Minibinder swaps against a SiaC family regulatory phosphoprotein domain-containing protein

The target is a SiaC family regulatory phosphoprotein domain-containing protein from Bacteroidota.

Target sequence: MEPLIIEATPKTPKVVFDPNENLYEISGRSLPENVVKTYDPVIKWIERNLAKAKGEIKFNFRMDYLNSASAKMISLILTKLEELYASGIKVNVNWFYNTDDDDIQSEGEIYQMLKKVPIKLVGVDDEEGEDDVL

Starting binder: MSPEMRELEPVVNKLLAAARRDDNERAEEIFEELDAAIEEVADRVGPRKAKLLRGLADYAQSEFEDMVAQGKSKEDKVEAFEDLLQAFYQVL

Folding the sequences together gives this model.
């Protein structure tokens, strides 16, 4: 019910979970010194709240960088989304990647092949947002 | 079937056999063999496919180790390794 908003730091991602919009996004860089401390509130919020969603869940990952420990936490989040999807909740995941970032692209491709929740890979260019602002 | 898939498939089949016997220690040994086999094919498939093969193997090993820690059934482990095999087919 309550939204989750966590501001980005140079080493930790921004988190905006907005139940009123059914929009859930994790974005930015993730290389925390304590990955469990960083992700525990995110995972607990998902466990407590997303089974109660009243519509299609749109879950976005817009990562600029992931270290190995963060990737494991992202994988755990995706497992929670798999469980919701298997229970009959409509869940759609978008994995955004800069087209020049082979590591983030490959991470998304691995999840798309192996996770049992729909994951759409969305390639973006560095200047994508600039082109359409008038 | 690509020549590289012919080299990797037998190693994944060893993982499947170990999972069917619930032989976790053997499965861990075979992941080392899989990593070596992937490096033997890496130059032939190109850097993008090599990255995907390594990532898929790392994911499968991590998932397997979590399943062992959680006391998951051998059937769950077999399914995970079947998924790995199919993912290798998609890449190669």
């Amino acid at each position: 019910m309550e939204p989750l908003i966590i501001e980005a730091t140079p080493k930790t991602p921004k988190v905006v979970f907005d139940p009123n919009e059914n929009l859930y996004e994790i974005s930015g860089r993730s290389l925390p010194e304590n990955v469990v401390k960083t992700y525990d509130p995110v995972i607990k919020w998902i466990e407590r709240n997303l089974a109660k969603a009243k519509g299609e869940i749109k879950f976005n990952f817009r990562m600029d960088y992931l270290n190995s420990a963060s990737a494991k936490m992202i994988s755990l989040i995706l497992t929670k989304l798999e469980e919701l999807y298997a229970s009959g909740i409509k869940v759609n995941v978008n994995w955004f990647y800069n087209t020049d970032d082979d590591d983030i692209q490959s991470e998304g491709e691995i999840y798309q092949m192996l996770k049992k929740v729909p994951i759409k890979l969305v390639g973006v260019d560095d200047e994508e947002g600039e082109d359409d602002v008038l | 079937m690509s020549p590289e898939m012919r080299e990797l498939e037998p190693v994944v089949n060893k993982l499947l056999a170990a999972a069917r016997r619930d032989d976790n220690e053997r499965a861990e040994e075979i992941f080392e063999e899989l990593d070596a086999a992937i490096e033997e094919v890496a130059d032939r498939v190109g850097p993008r496919k090599a990255k995907l093969l390594r990532g898929l193997a790392d994911y499968a090993q991590s998932e397997f180790e979590d399943m062992v820690a959680q006391g998951k059934s051998k059937e769950d482990k077999v399914e995970a390794f079947e998924d790995l095999l199919q993912a290798f087919y998609q890449v190669l």

All structures and binding outcomes here are computed predictions, and none has been measured experimentally.

The first mutant carries R48H, K51M, G55L and D66N, and its predicted binding is much weaker than that of the starting design, which remains the running best. In the starting binder, these positions lie on helix 3. R48 forms a salt bridge with the target's E109, K51 with its D102 and D103, and D66 with its K72, while G55 just grazes the target's I110. The mutant cannot be placed reliably on the target. Lost charge pairing and crowding by the new leucine are both plausible causes.

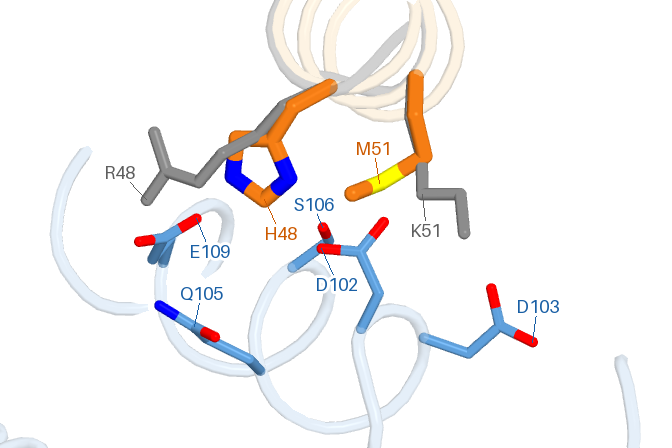
R48H and K51M, overlaid on the earlier pose, with old side chains in gray, new ones in orange and the target's D102, D103, Q105, S106 and E109 in blue. Throughout, dashed lines are the polar contacts of just the one model drawn; the text counts only contacts that most of the models share.

Combining K51R, L52Y, L56D and L84Q is predicted to be strongly deleterious. The binder's L52 originally rests against the target's S106 and E109, and L56 sits on a hydrophobic patch formed by the target's I110, M113 and L114. L84, on binder helix 4, brushes the edge of that patch. No dependable pose emerges for the mutant. Burying an aspartate against nonpolar side chains is costly, so L56D is a likely contributor, though it is not tested alone.

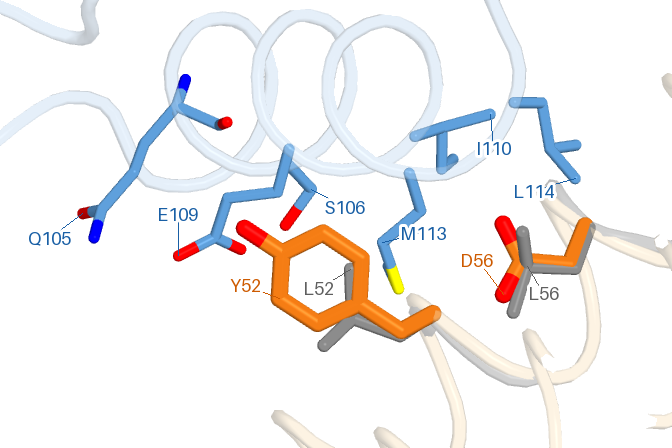
L52Y and L56D, overlaid on the earlier pose, near the target's S106, E109, I110, M113 and L114.

With L52R, L56Y, Y59Q and S62D, predicted affinity decreases sharply. The binder's Y59 normally lies against the target's I110, Y111, L114 and K115 and hydrogen-bonds to K115, while binder S62 hydrogen-bonds to the target's K72. The mutant's binding mode is too uncertain to read. It replaces both leucines and removes the ring at 59, so it probably disrupts much of the nonpolar face of helix 3.

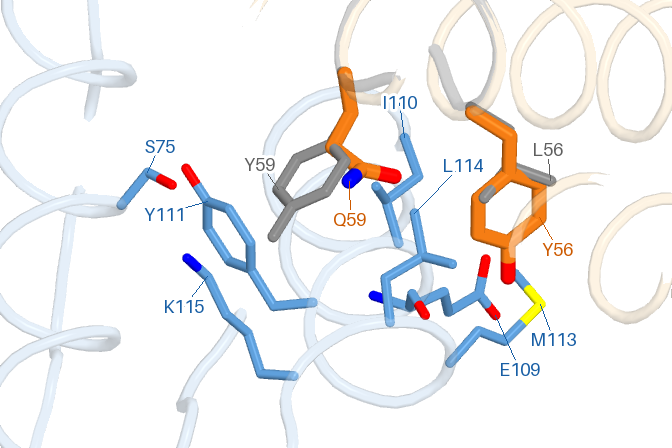
Y59Q and L56Y, overlaid on the earlier pose, near the target's I110, Y111, M113, L114 and K115.

The more conservative set R48K, L52F, L56F and S62N is also expected to hurt badly. Binder K48 keeps the salt bridge to the target's E109, both phenylalanines retain the leucines' partners, and F52 also reaches the target's I110. N62 touches the target's K72 without the hydrogen bond that serine makes. Elsewhere, binder Y59, D66 and A87 lose their respective contacts with the target's I110, K72 and M113. The larger rings may hold the surfaces apart, keeping local contacts at their neighbors' expense.

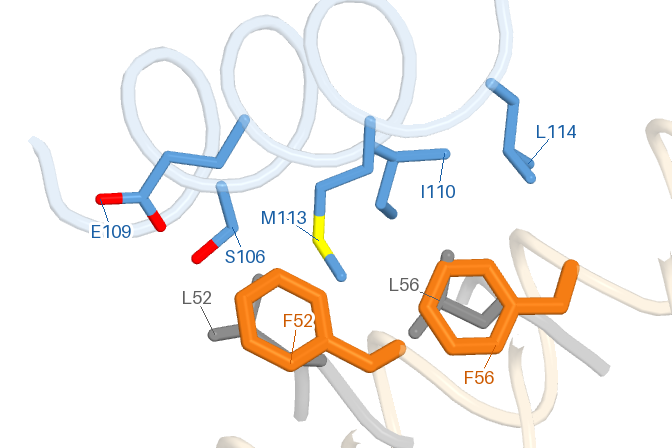
L56F and L52F beside the target's S106, E109, I110, M113 and L114.

The single swap A60T is predicted to be beneficial, and this mutant becomes the running best. Alanine at this helix 3 position has no consistent contact with the target, whereas threonine just reaches the target's L114. The salt bridge from binder D66 to the target's K72 disappears, which suggests that it is dispensable. The branched side chain may fill a little space beside the hydrophobic patch, but so light a touch does not fully explain the gain.

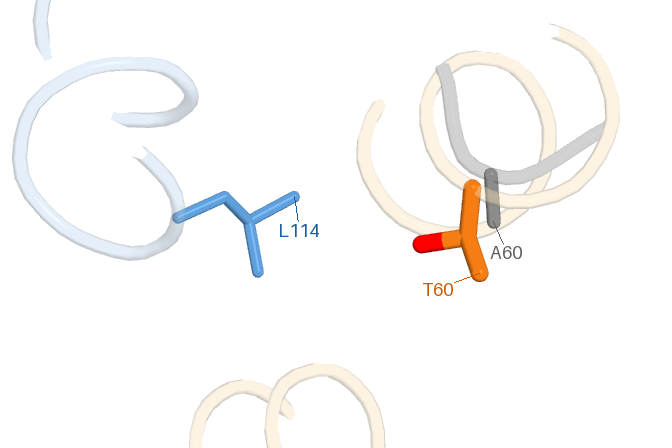
A60T next to the target's L114.

Adding A87I to the running best greatly reduces predicted binding. The binder's A87, on helix 4, sits against the target's M113, and isoleucine extends that contact to L114. Binder K51 gains packing against the target's D103, but binder Q90 loses its hold on M113. There may be too little room for isoleucine without disturbing how helix 4 meets the target.

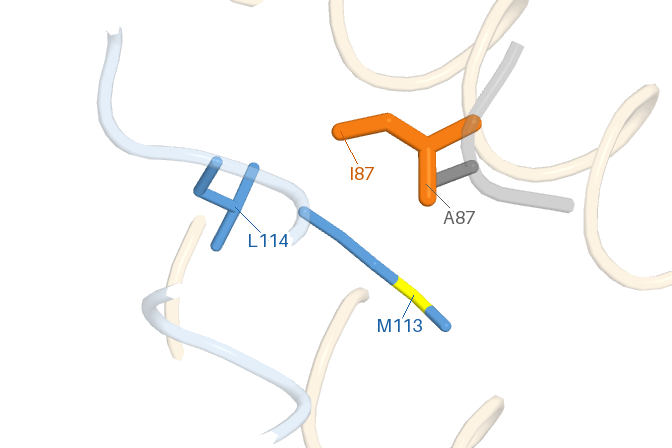
A87I against the target's M113 and L114.

L56W on its own is predicted to be highly deleterious. The binder's leucine nestles among the target's I110, M113 and L114, but with tryptophan there is no trustworthy pose. Tryptophan is also largely hydrophobic, so this site appears to select for size and shape as well as nonpolar character.

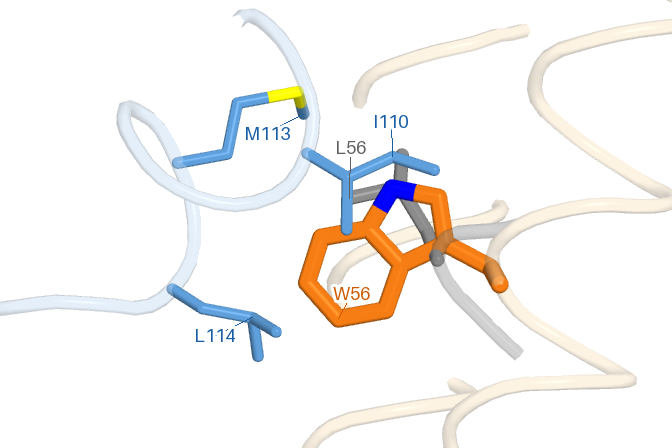
L56W, overlaid on the earlier pose, with the target's I110, M113 and L114.

Predicted binding is much weaker with L52E alone. The binder's leucine packs against the target's S106 and E109, whereas glutamate puts a negative charge close to that of E109. Repulsion and lost packing are the likely reasons. A leucine can lie along the carbon portion of a glutamate side chain without paying that electrostatic price.

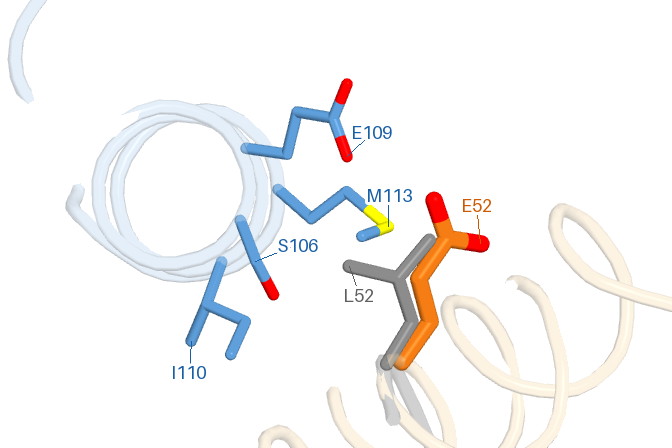
L52E near the target's S106, E109, I110 and M113.

The mutant with R48H, K51L, D83E and Q86R is predicted to be neutral, and its swaps are not carried forward. In the running best, binder R48 forms salt bridges with both D102 and E109 of the target. Histidine hydrogen-bonds to the same pair and packs against D102, Q105 and S106. Binder L51 touches the target's D102 but gives up the lysine's salt bridges. On helix 4, E83 preserves the aspartate's bridge to the target's K116, and neither residue at 86 engages the target consistently. The salt bridges from 48 and 51 therefore seem replaceable, at least in this combination.

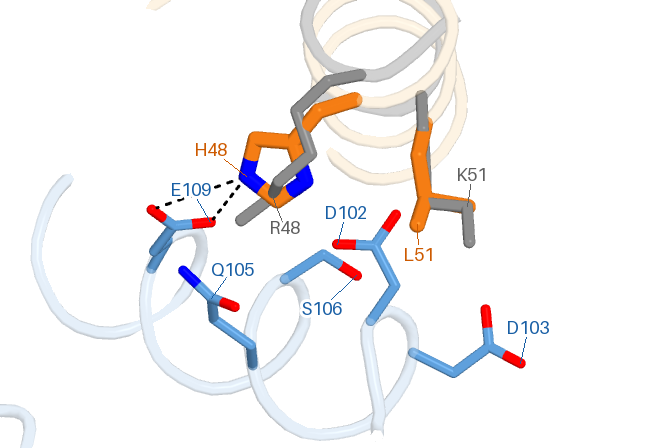
R48H and K51L beside the target's D102, D103, Q105, S106 and E109.

A87V leaves predicted binding essentially unchanged, so the running best keeps its alanine. Like isoleucine, valine adds the target's L114 to the existing contact with M113. Meanwhile, binder L52 loses its packing against the target's S106 and E109, which may offset any gain. Valine is one carbon smaller than isoleucine and may be near the limit of what this position accommodates.

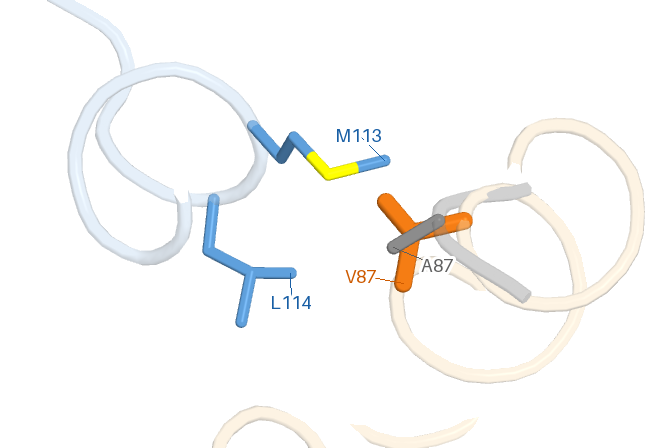
A87V against the target's M113 and L114.

Together, R48N, K51N, Y59T and Q90L cause a large decrease in predicted affinity, and the mutant has no well-defined placement. The binder's R48 and K51 had paired with the target's acidic residues, Y59 had covered the surface around the target's Y111, and Q90 had rested on its M113. The short asparagines may not reach their partners, and threonine offers far less surface than a ring. Their separate effects are unknown.

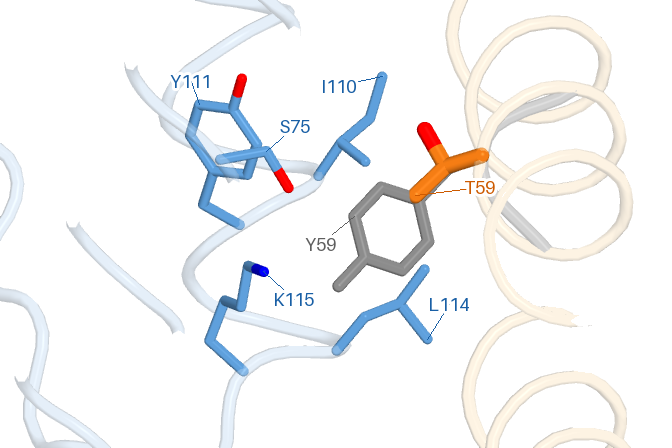
Y59T, overlaid on the earlier pose, near the target's S75, I110, Y111, L114 and K115.

For R48W, L52R, L56K and E79A, predicted binding is greatly reduced. The binder loses the arginine that pairs with the target's D102 and E109, both packing leucines, and the faint contact from E79 on helix 4 to the target's K116. No credible pose remains. Lysine at 56 would put a charge on the hydrophobic patch, a plausible liability among several.

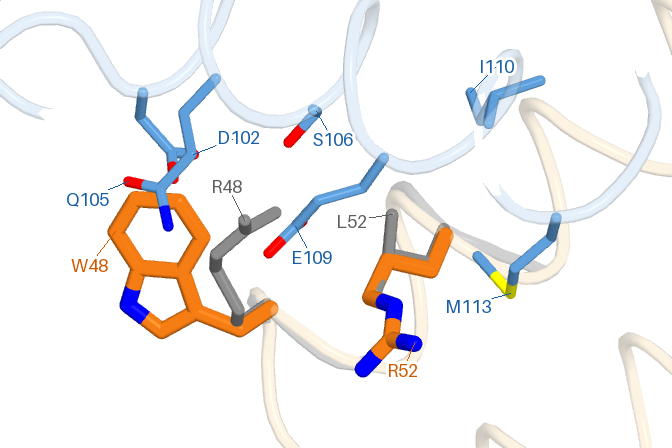
R48W and L52R, overlaid on the earlier pose, near the target's D102, Q105, S106, E109, I110 and M113.

Changing the same positions with R48Q, L52F, L56H and E79M is likewise expected to hurt severely, and the pose is again unresolved. Binder Q48 cannot form the arginine's salt bridges, and rings replace the leucines that lie along the target's helix from S106 to L114. Uncharged replacements are not enough here, which fits the idea that the leucines' shape matters.

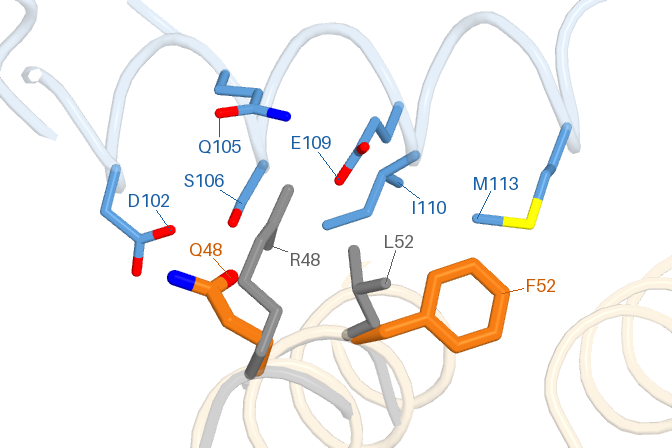
L52F and R48Q, overlaid on the earlier pose, near the target's D102, Q105, S106, E109, I110 and M113.

A87Q makes predicted binding much weaker. Glutamine keeps the alanine's contact with the target's M113 and adds a hydrogen bond to its backbone, but helix 3 contacts rearrange. Binder L56 loses the target's I110 as L52 picks it up, and binder Y59 leaves the target's K115 for S75 and E107. As with isoleucine, a larger residue at 87 seems to unsettle the surrounding fit, and the new hydrogen bond does not compensate.

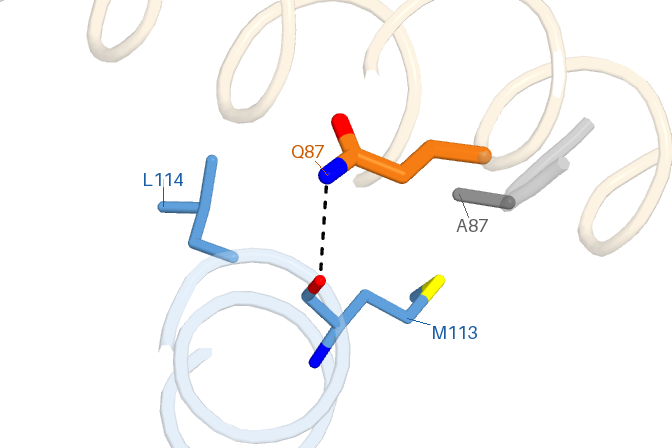
A87Q against the target's M113 and L114.

The helix 4 swaps D83L, L84N, Q90Y and V91G are predicted to be strongly deleterious as a group. Binder L83 touches the target's K116 but cannot form a salt bridge, and N84 presses a polar group against the target's L114. Y90 and G91 largely abandon the target's M113, which Q90 and V91 had contacted. Binder L56 and Y59 also lose some hydrophobic packing, despite added contacts for K51 and Y59 with polar target residues. Helix 4 may thus help keep helix 3 seated.

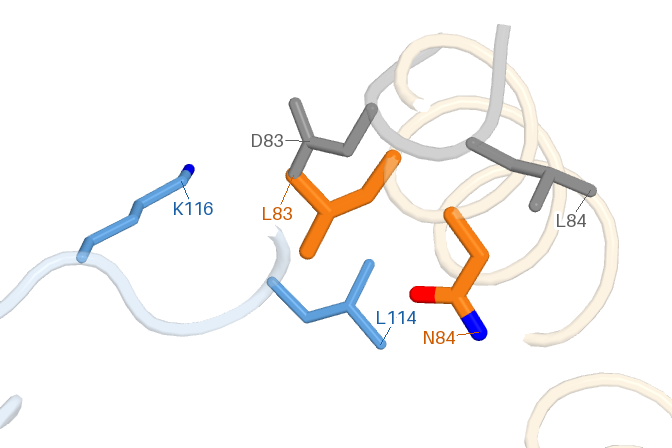
D83L and L84N beside the target's L114 and K116.

With R48H, Y59F, T60V and Q90M, predicted binding is improved, and this mutant becomes the running best. Binder H48 replaces the salt bridges to the target's D102 and E109 with hydrogen bonds. F59 loses the tyrosine's hydrogen bond to the target's K115 but keeps its packing partners and adds S75. V60 packs against the target's L114, which threonine only skims, and M90 takes over glutamine's contact with the target's M113. Replacing polar groups with similarly sized nonpolar ones plausibly suits the hydrophobic patch, although no single swap can be credited.

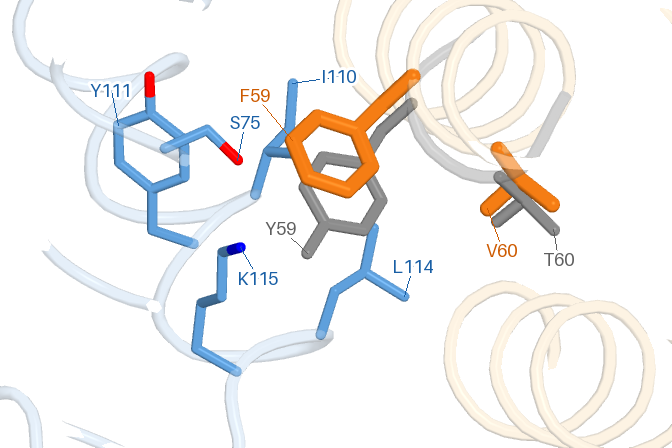
Y59F and T60V beside the target's S75, I110, Y111, L114 and K115.

Predicted affinity decreases steeply with H48Y, G55F, S62E and E63H, which are not kept. The binder shifts on the target. Binder Y48 leaves the histidine's partners for the target's Y65, D103 and E107, while F55 lands on the target's S75 and Y111. Neither E62 nor H63 makes a lasting contact. Binder K51 loses its salt bridges and moves toward the target's L66 and N67. A ring in place of the glycine beside the target's I110 may force this move, though the tyrosine could also contribute.

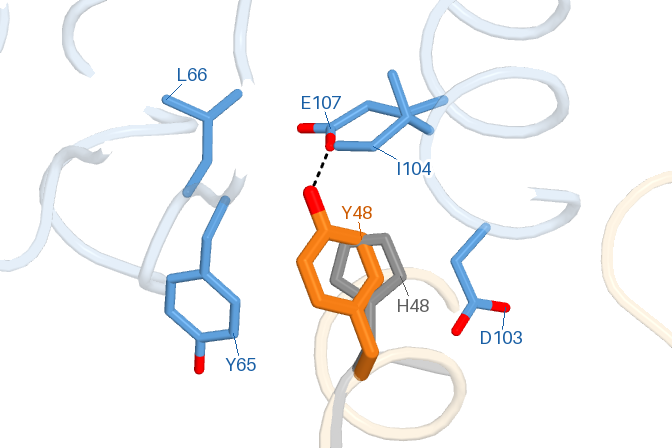
H48Y, with the old binder overlaid on the new pose, near the target's Y65, L66, D103, I104 and E107.

The best design overall carries R48H, Y59F, A60V and Q90M relative to the start. Its predicted binding is stronger, and its interface is modelled with confidence.

Final binder: MSPEMRELEPVVNKLLAAARRDDNERAEEIFEELDAAIEEVADRVGPHKAKLLRGLADFVQSEFEDMVAQGKSKEDKVEAFEDLLQAFYMVL

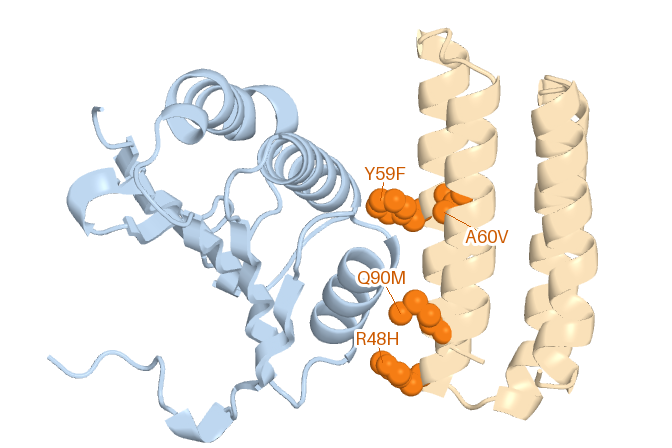
The whole final complex, with the target in pale blue, the binder in pale orange and side chains that differ from the start as orange spheres.

The predictions favor a close nonpolar fit over the target's I110, M113 and L114. On binder helix 3, that means leucines at 52 and 56, a ring such as phenylalanine at 59, a small branched residue such as valine at 60, and probably glycine at 55. On helix 4, alanine or valine at 87, methionine at 90 and valine at 91 cover the target's M113.

Around this core, the favored design has complementary polar residues. Binder H48 and K51 face the target's acidic D102, D103 and E109, and binder D83 and D66 pair with its K116 and K72, although the bridges from 51 and 66 appear dispensable. The predictions argue against a negative charge at 52, bulky or charged residues at 56, and side chains larger than valine at 87, even when they add contacts.